# Reading a nanobody interface on a DsrE/DsrF-like protein

An aspartate stands out from a helical stretch of the target, a negative charge among leucines and glycines. The target is a DsrE/DsrF-like family protein from Methylacidimicrobium, and the binders are a ranked series of nanobody variants. Nothing here is measured in a laboratory: the structures and the effect of each replacement are computed predictions.

Target sequence: MPGPPSPKQICLLLTVDRRSERFASFLQALEERRKQGDLVYLYCLDEGIREIDSFIPQAGPQLRLFGCAYAAMRRSLPRNPEVLYGGLGLLADLISGTDELLAF

Starting nanobody: QLQLQESGPGLVKPSETLSLTCTVSGGSISSRGYLWGWIRQPPGKGLEWIGHIHYSGSPDYNPSLENRVTISVDTSKNQFSLKLSSVTAADTAVYYCARNFTLGPEDDHRGQGTLVTVSS

Computed backbone of the complex, before any changes:
Amino acid sequence: MPGPPSPKQICLLLTVDRRSERFASFLQALEERRKQGDLVYLYCLDEGIREIDSFIPQAGPQLRLFGCAYAAMRRSLPRNPEVLYGGLGLLADLISGTDELLAF
Amino acid sequence: QLQLQESGPGLVKPSETLSLTCTVSGGSISSRGYLWGWIRQPPGKGLEWIGHIHYSGSPDYNPSLENRVTISVDTSKNQFSLKLSSVTAADTAVYYCARNFTLGPEDDHRGQGTLVTVSS
Repeated sequence: MPGPPSPKQICLLLTVDRRSERFASFLQALEERRKQGDLVYLYCLDEGIREIDSFIPQAGPQLRLFGCAYAAMRRSLPRNPEVLYGGLGLLADLISGTDELLAF
Repeated sequence: QLQLQESGPGLVKPSETLSLTCTVSGGSISSRGYLWGWIRQPPGKGLEWIGHIHYSGSPDYNPSLENRVTISVDTSKNQFSLKLSSVTAADTAVYYCARNFTLGPEDDHRGQGTLVTVSS
């Protein structure tokens, strides 16, 4: 058997909460990439910031969590030490520094 | 061999503004993939995150301090700064500037720290 492929670095953008049908598509993509051994950088913004706490138990070397600071502030959401918060500059770094971008 | 050096007054009077500068050498503050931050450690207590800034000028602050804190970047001088207004004795701490890498595994890099005492 050939060896496993090298892991990819994947930026997932989540803009919607769990009530959107696109949230199910997001969960499928997240699960598929984690099963493949990819490194996932999850950036939550807009309504997606409401969902970031549910992923904290999965946070680690294979799933790193990022949040839009403005979106969290507007919604009076607590800050979480497992999450790195920023703005458009942070997002641009994630997009340019990863192999693939998937938006939901 | 990135180096971060804090500078600023070590003594600040209550109600005044604490002002520190971090000078970055051995690397560029404009490099993609980093956030530039301030942390502090009050005597006998743990580290407290103050805030950070992306070189494009987008800051994020500890909510407990956000009404009193401003972090700025000056890319032409390869520096970033902290201003903390209306200080009290509770703001006495060792202040560190730091770099956080946002992609992949990498050690945080921190300056040596500078003690700032708030006293009459």

Numbering runs sequentially along each chain and follows no antibody scheme. The aspartate is target D93, and its helical stretch runs from L88 to G97. Nearby strands carry Y41, R64, F66, L84 and Y85, and a loop carries R79.

In the starting nanobody, R32 and G33 of CDR1 meet target D93, while L35 rests on target L84 and L90. In CDR2, H52 and H54 hydrogen bond to the target backbone, and D60 forms a salt bridge with target R79. In CDR3, T102 lies against target F66 and L90, and L103 against target Y41, L94 and G97.

## The ends of the target helix

Replacing S to D at position 58, in CDR2, is predicted to strengthen binding. The serine has no lasting contact, whereas the aspartate hydrogen bonds to the backbone of target G89. Backbone NH groups near the start of a helix often lack partners, so a carboxylate plausibly suits this spot. D58 is carried forward.

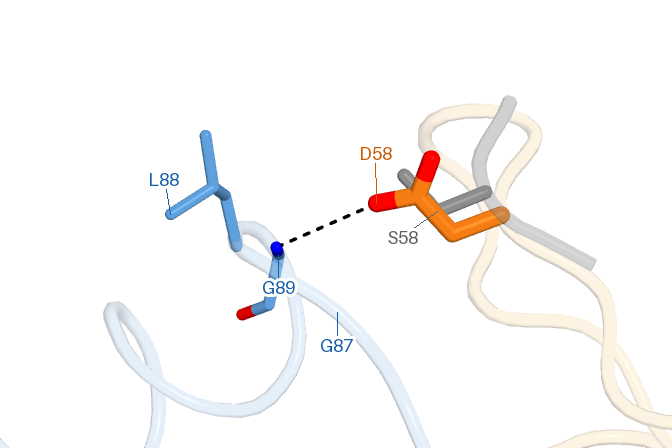
S to D at position 58 beside target G87, L88 and G89, with the old side chain gray, the new one orange and target residues blue. Here and below, any dashes link polar atoms that lie close in one sampled model; the discussion ignores those that don't recur across predictions.

With R to N at position 32, in CDR1, predicted affinity is essentially unchanged. The arginine lies against target D93 and S96 and hydrogen bonds to the S96 backbone, while asparagine keeps only the D93 contact. Reaching S96 therefore seems dispensable in this variant. The best design so far retains R32.

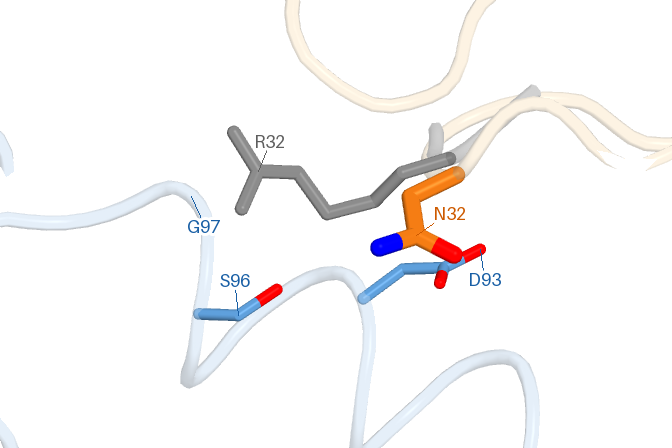
R to N at position 32, with target D93, S96 and G97.

## CDR3 away from the contact surface

The next design has E to G at position 106, and the predicted effect is positive. Neither residue makes a steady contact with the target, although binder L103 now also touches target D93. Glycine may let the loop settle differently, or removing a charge may help, but the contacts do not decide this. G106 joins D58 in the best design so far.

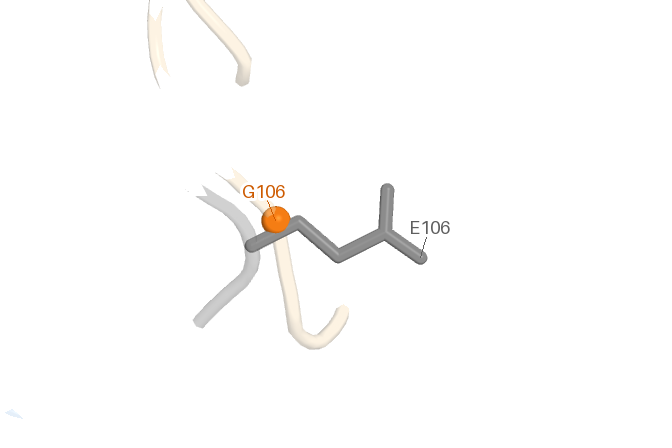
E to G at position 106, with no target residue close enough to be drawn.

## CDR2 and the target backbone

H to I at position 52 is predicted to weaken binding greatly. The histidine hydrogen bonds to the backbone of target Y85, which the hydrocarbon side chain of isoleucine cannot do. That loss is a reasonable suspect, but the variant cannot be placed reliably on the target, so its contacts are unknown. H52 stays.

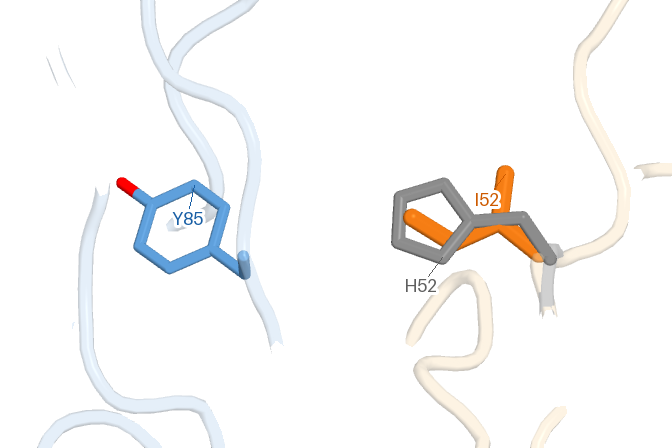
H to I at position 52 near target Y85, with the variant laid onto the earlier design's pose.

For D to T at position 58, predicted affinity is much lower. In the best design so far, the aspartate hydrogen bonds to the backbone of target L88 and G89, whereas threonine only grazes G89. The nanobody shifts, and although its L35 and D60 find additional contacts, H52 and H54 lose their bonds to the target backbone. A neutral, branched side chain apparently cannot hold CDR2 in the same place.

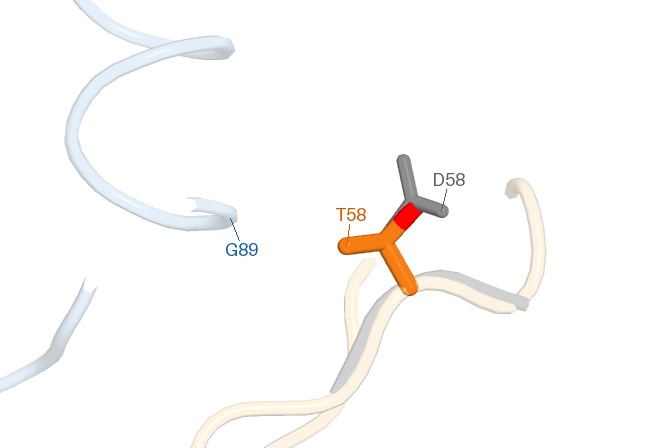
D to T at position 58 near target G89, with the old binder laid onto the new pose.

D to S at position 58 restores the starting residue while keeping G106, and the predicted effect is strongly negative. The bonds to target L88 and G89 disappear, and serine forms nothing stable in their place. Both hydroxyl side chains fall short, which suggests that the charge and geometry of the carboxylate matter. D58 is retained.

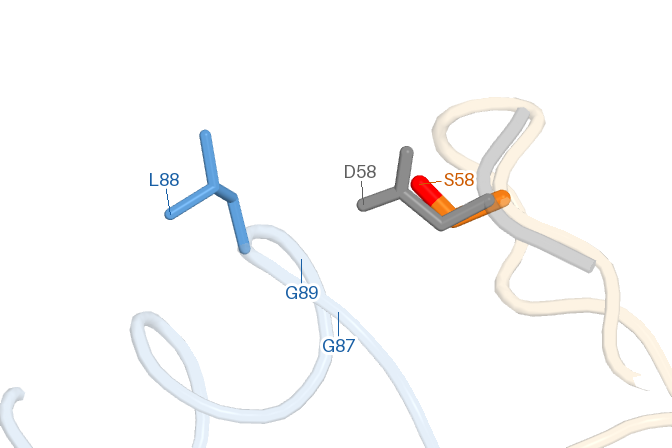
D to S at position 58, with target G87, L88 and G89.

## The hydrophobic surface between strands and helix

In CDR1, L to W at position 35 lowers predicted affinity sharply. Leucine at this stage touches target L84, and tryptophan covers both L84 and L90. CDR3 gains contacts too, but binder R32 and G33 lose their hold on target D93, and R32 loses its bond to the S96 backbone. The large ring may gain surface at the cost of displacing its own loop. L35 stays.

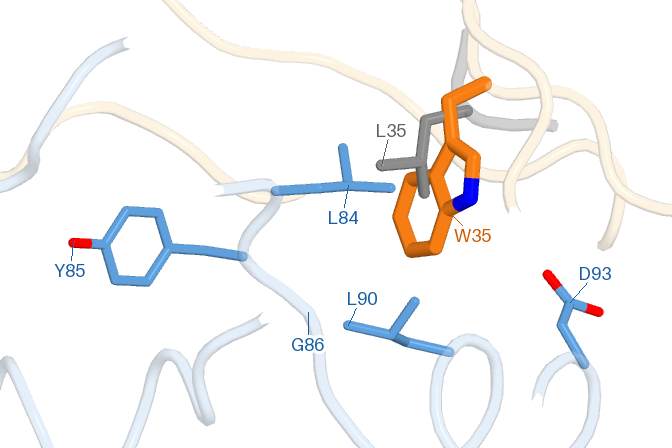
L to W at position 35, with target L84, Y85, G86, L90 and D93.

In CDR3, T to W at position 102 has a large negative predicted effect. Threonine nestles against target F66 and L90 while its backbone hydrogen bonds to target R64. The tryptophan design yields no dependable arrangement of the complex, so crowding by the indole ring is only an inference.

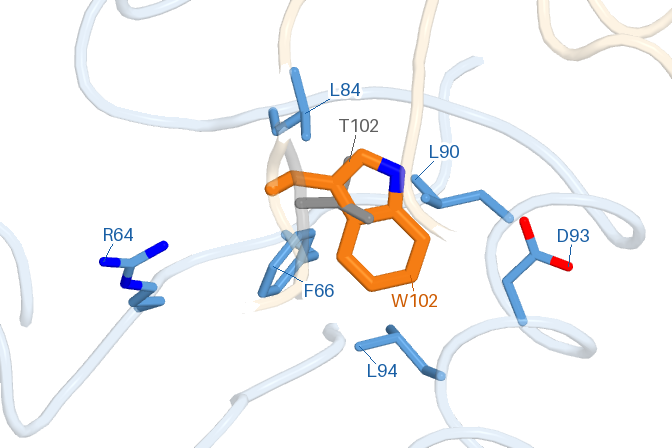
T to W at position 102, with target residues including R64, F66, L90 and L94.

T to D at position 102 is predicted to weaken binding severely. Again the complex is too uncertain for its contacts to be read. Aspartate is close to threonine in size, so the likelier problem is the cost of taking a charge out of water and setting it against target F66 and L90. The best design so far keeps T102.

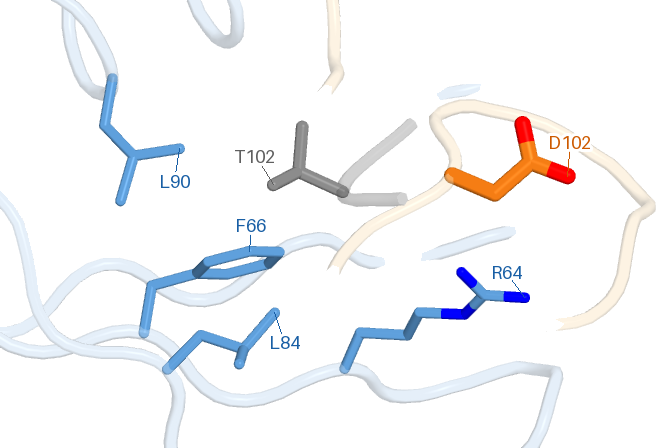
T to D at position 102, with target R64, F66, L84 and L90.

## CDR1 and CDR3 along the helix

With R to Y at position 32, predicted affinity is far lower. Here arginine touches target D93 and hydrogen bonds to both the side chain and backbone of target S96. Tyrosine keeps only D93, and CDR3 contacts also change, with binder F101 losing its backbone bond to target R64. Since asparagine gives up S96 without a penalty in an earlier background, the stiff, bulky ring may be part of the problem.

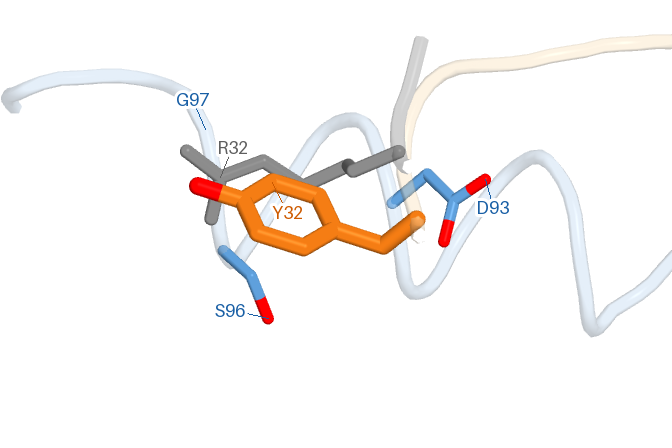
R to Y at position 32, with target D93, S96 and G97.

T to I at position 102 leaves predicted affinity about where it is. Isoleucine gives up target F66 and the backbone bond to R64, and lies along the helix at L90, D93 and L94. Elsewhere, binder L103 gains a backbone bond to target Y41, while R32, D58 and D60 lose some contact. A compact, branched, uncharged residue seems acceptable here even without a hydroxyl. T102 nevertheless stays.

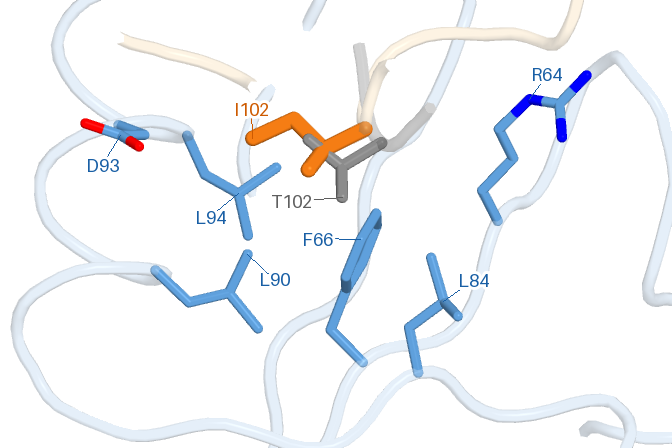
T to I at position 102, with target residues including F66, L90, D93 and L94.

The neighbouring replacement, L to Y at position 103, is predicted to weaken binding substantially. Both residues touch target Y41, D93 and G97, but only leucine reaches L94. Binder R32 also loses its bond to the target S96 backbone. A flat ring with a polar tip probably fits this spot less closely than a branched aliphatic chain, and L103 is kept.

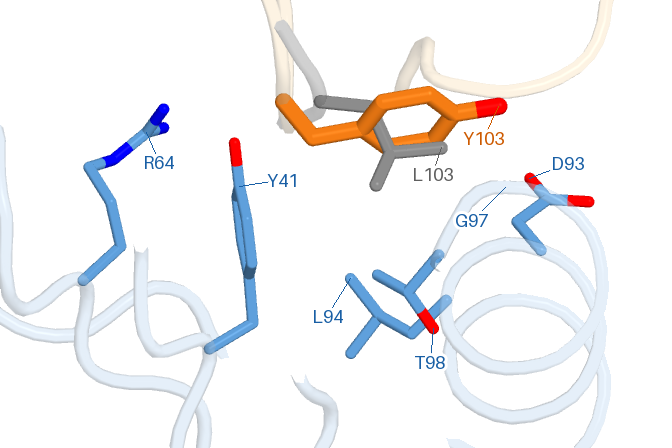
L to Y at position 103, with target residues including Y41, D93, L94 and G97.

For R to S at position 32, the predicted effect is negative. Serine hydrogen bonds to target D93, but it lacks the arginine's packing against that residue and its bonds to target S96. It may be too small to cover the helix surface, which even asparagine does at D93. R32 remains.

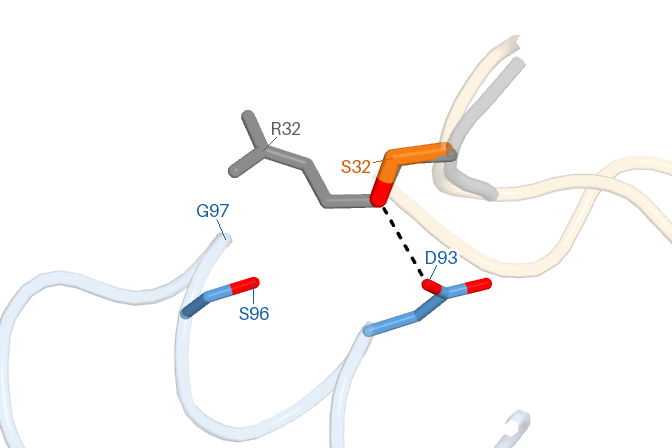
R to S at position 32, with target D93, S96 and G97.

## Around target R64 and D93

F to D at position 101, in CDR3, gives higher predicted affinity. Phenylalanine leans on target R64 and bonds to it through the backbone. Aspartate keeps only the backbone bond, while binder G104 gains its own bond to R64 and L103 leaves target D93. A negative charge near arginine may help, but no salt bridge appears, and a reseated loop is also plausible. D101 is carried forward with D58 and G106.

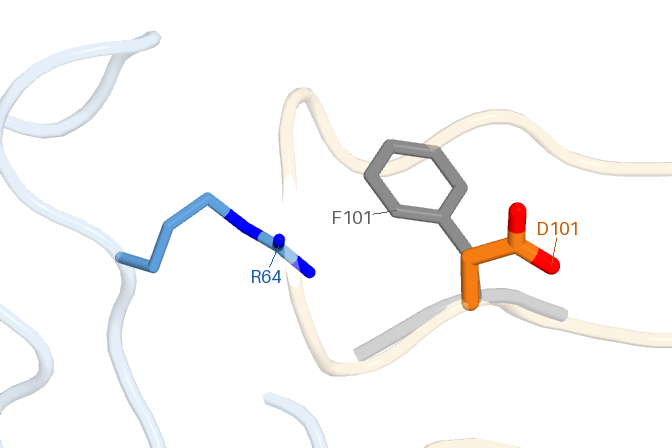
F to D at position 101, with target R64.

On this new background, R to Y at position 32 is predicted to weaken binding. Arginine now extends across target D93, S96 and G97 and hydrogen bonds to S96, whereas tyrosine touches D93 alone. The penalty is smaller than before but points the same way, suggesting that a flexible polar chain follows this surface better than a ring.

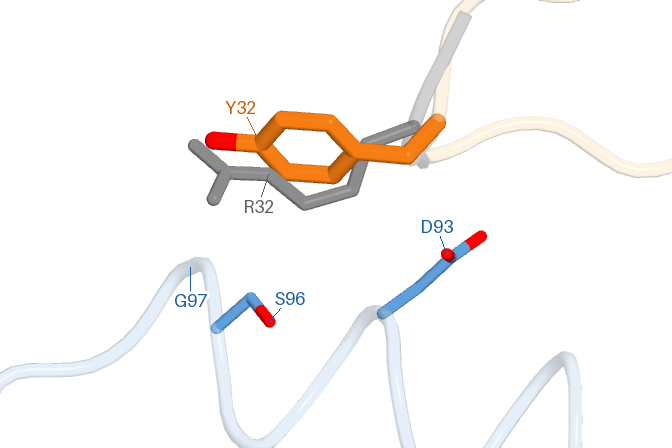
R to Y at position 32, with target D93, S96 and G97.

Next comes G to R at position 33, for which predicted affinity drops steeply. The backbone hydrogen bond to target D93 survives, but the new side chain forms no salt bridge with it. Meanwhile binder R32 loses its packing on target D93 and S96 and its bond to the S96 backbone. Glycine probably provides the room or backbone shape that CDR1 needs, and it stays.

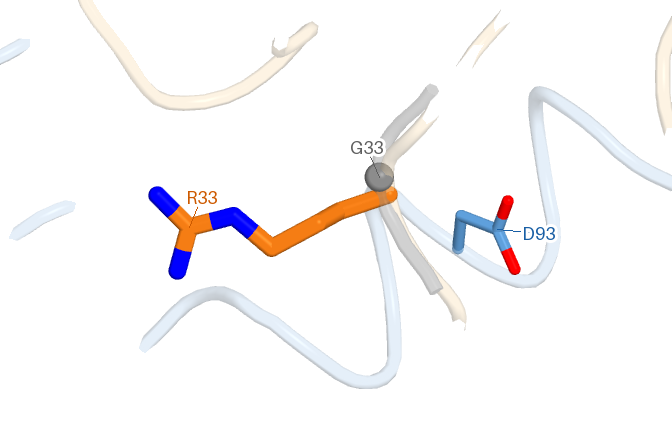
G to R at position 33, with target D93.

The predicted effect of D to N at position 101 is roughly neutral. Asparagine preserves the backbone bond to target R64, although binder T102 and G104 lose theirs. Because the uncharged amide does about as well, the advantage over phenylalanine may come more from being small and polar than from being negative. The best design so far keeps D101.

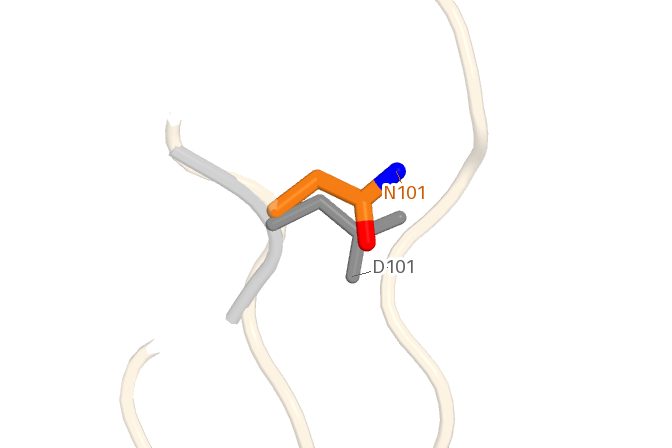
D to N at position 101, with no target residue close enough to be drawn.

## Packing at target F66 and L84

T to S at position 102 is predicted to weaken binding by a wide margin. Serine retains the backbone bond to target R64 but no longer touches F66 or L90, and neighbouring backbone bonds in CDR3 rearrange. The side chains differ only by a methyl group. Together with the tolerance for isoleucine, this points to a need for modest nonpolar bulk.

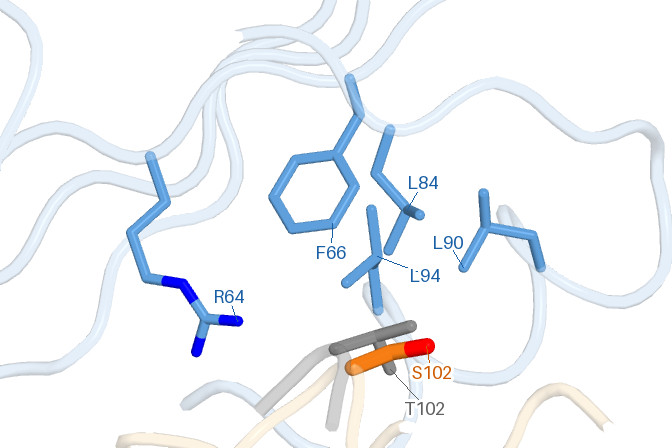
T to S at position 102, with target R64, F66, L84, L90 and L94.

With L to F at position 35, the predicted effect is strongly negative. Leucine sits against target L84, while the phenylalanine design has no trustworthy placement to compare. Both aromatic replacements at this position fare poorly, which suggests that there is little room for a ring. L35 is retained.

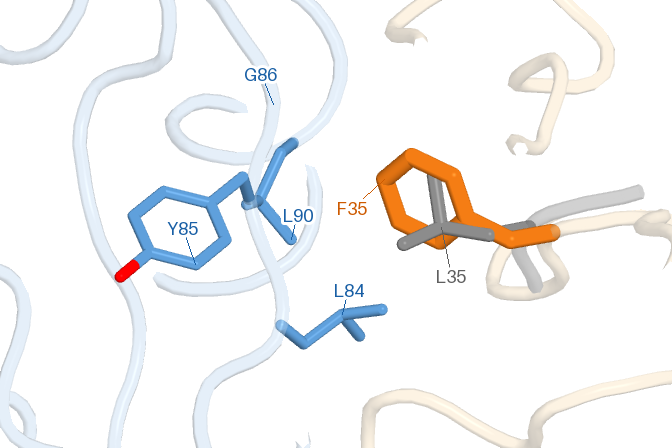
L to F at position 35, with target L84, Y85, G86 and L90.

## The whole interface

The best design overall combines S to D at position 58, F to D at position 101 and E to G at position 106. Its predicted affinity is far higher than that of the start, and its interface is modelled with confidence.

Final nanobody: QLQLQESGPGLVKPSETLSLTCTVSGGSISSRGYLWGWIRQPPGKGLEWIGHIHYSGDPDYNPSLENRVTISVDTSKNQFSLKLSSVTAADTAVYYCARNDTLGPGDDHRGQGTLVTVSS

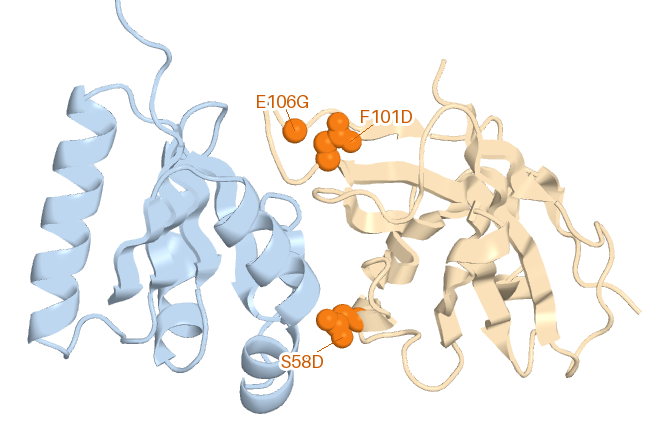
The whole final complex, with the target pale blue, the binder pale orange and the side chains that differ from the start as orange spheres.

The predictions favor a binder whose CDR2 offers polar partners to the target backbone: histidine at 52 for target Y85, and aspartate at 58 near the start of the helix, although the D58 bonds are not among the final model's steady contacts. Binder H54 against target G89 and D93, and D60 and framework P63 against target R79, also belong to the interface, but no replacement tests them.

On the hydrophobic surface, the predictions favor moderate, branched side chains: leucine at binder positions 35 and 103, and threonine or isoleucine at 102. Around them, they favor glycine at 33 and 106, a small polar residue at 101, and arginine at 32, where asparagine is tolerated in the one background tested. The choices to avoid are aromatic rings at 32, 35, 102 and 103, serine at 32, arginine at 33, isoleucine at 52, serine or threonine at 58, and aspartate or serine at 102.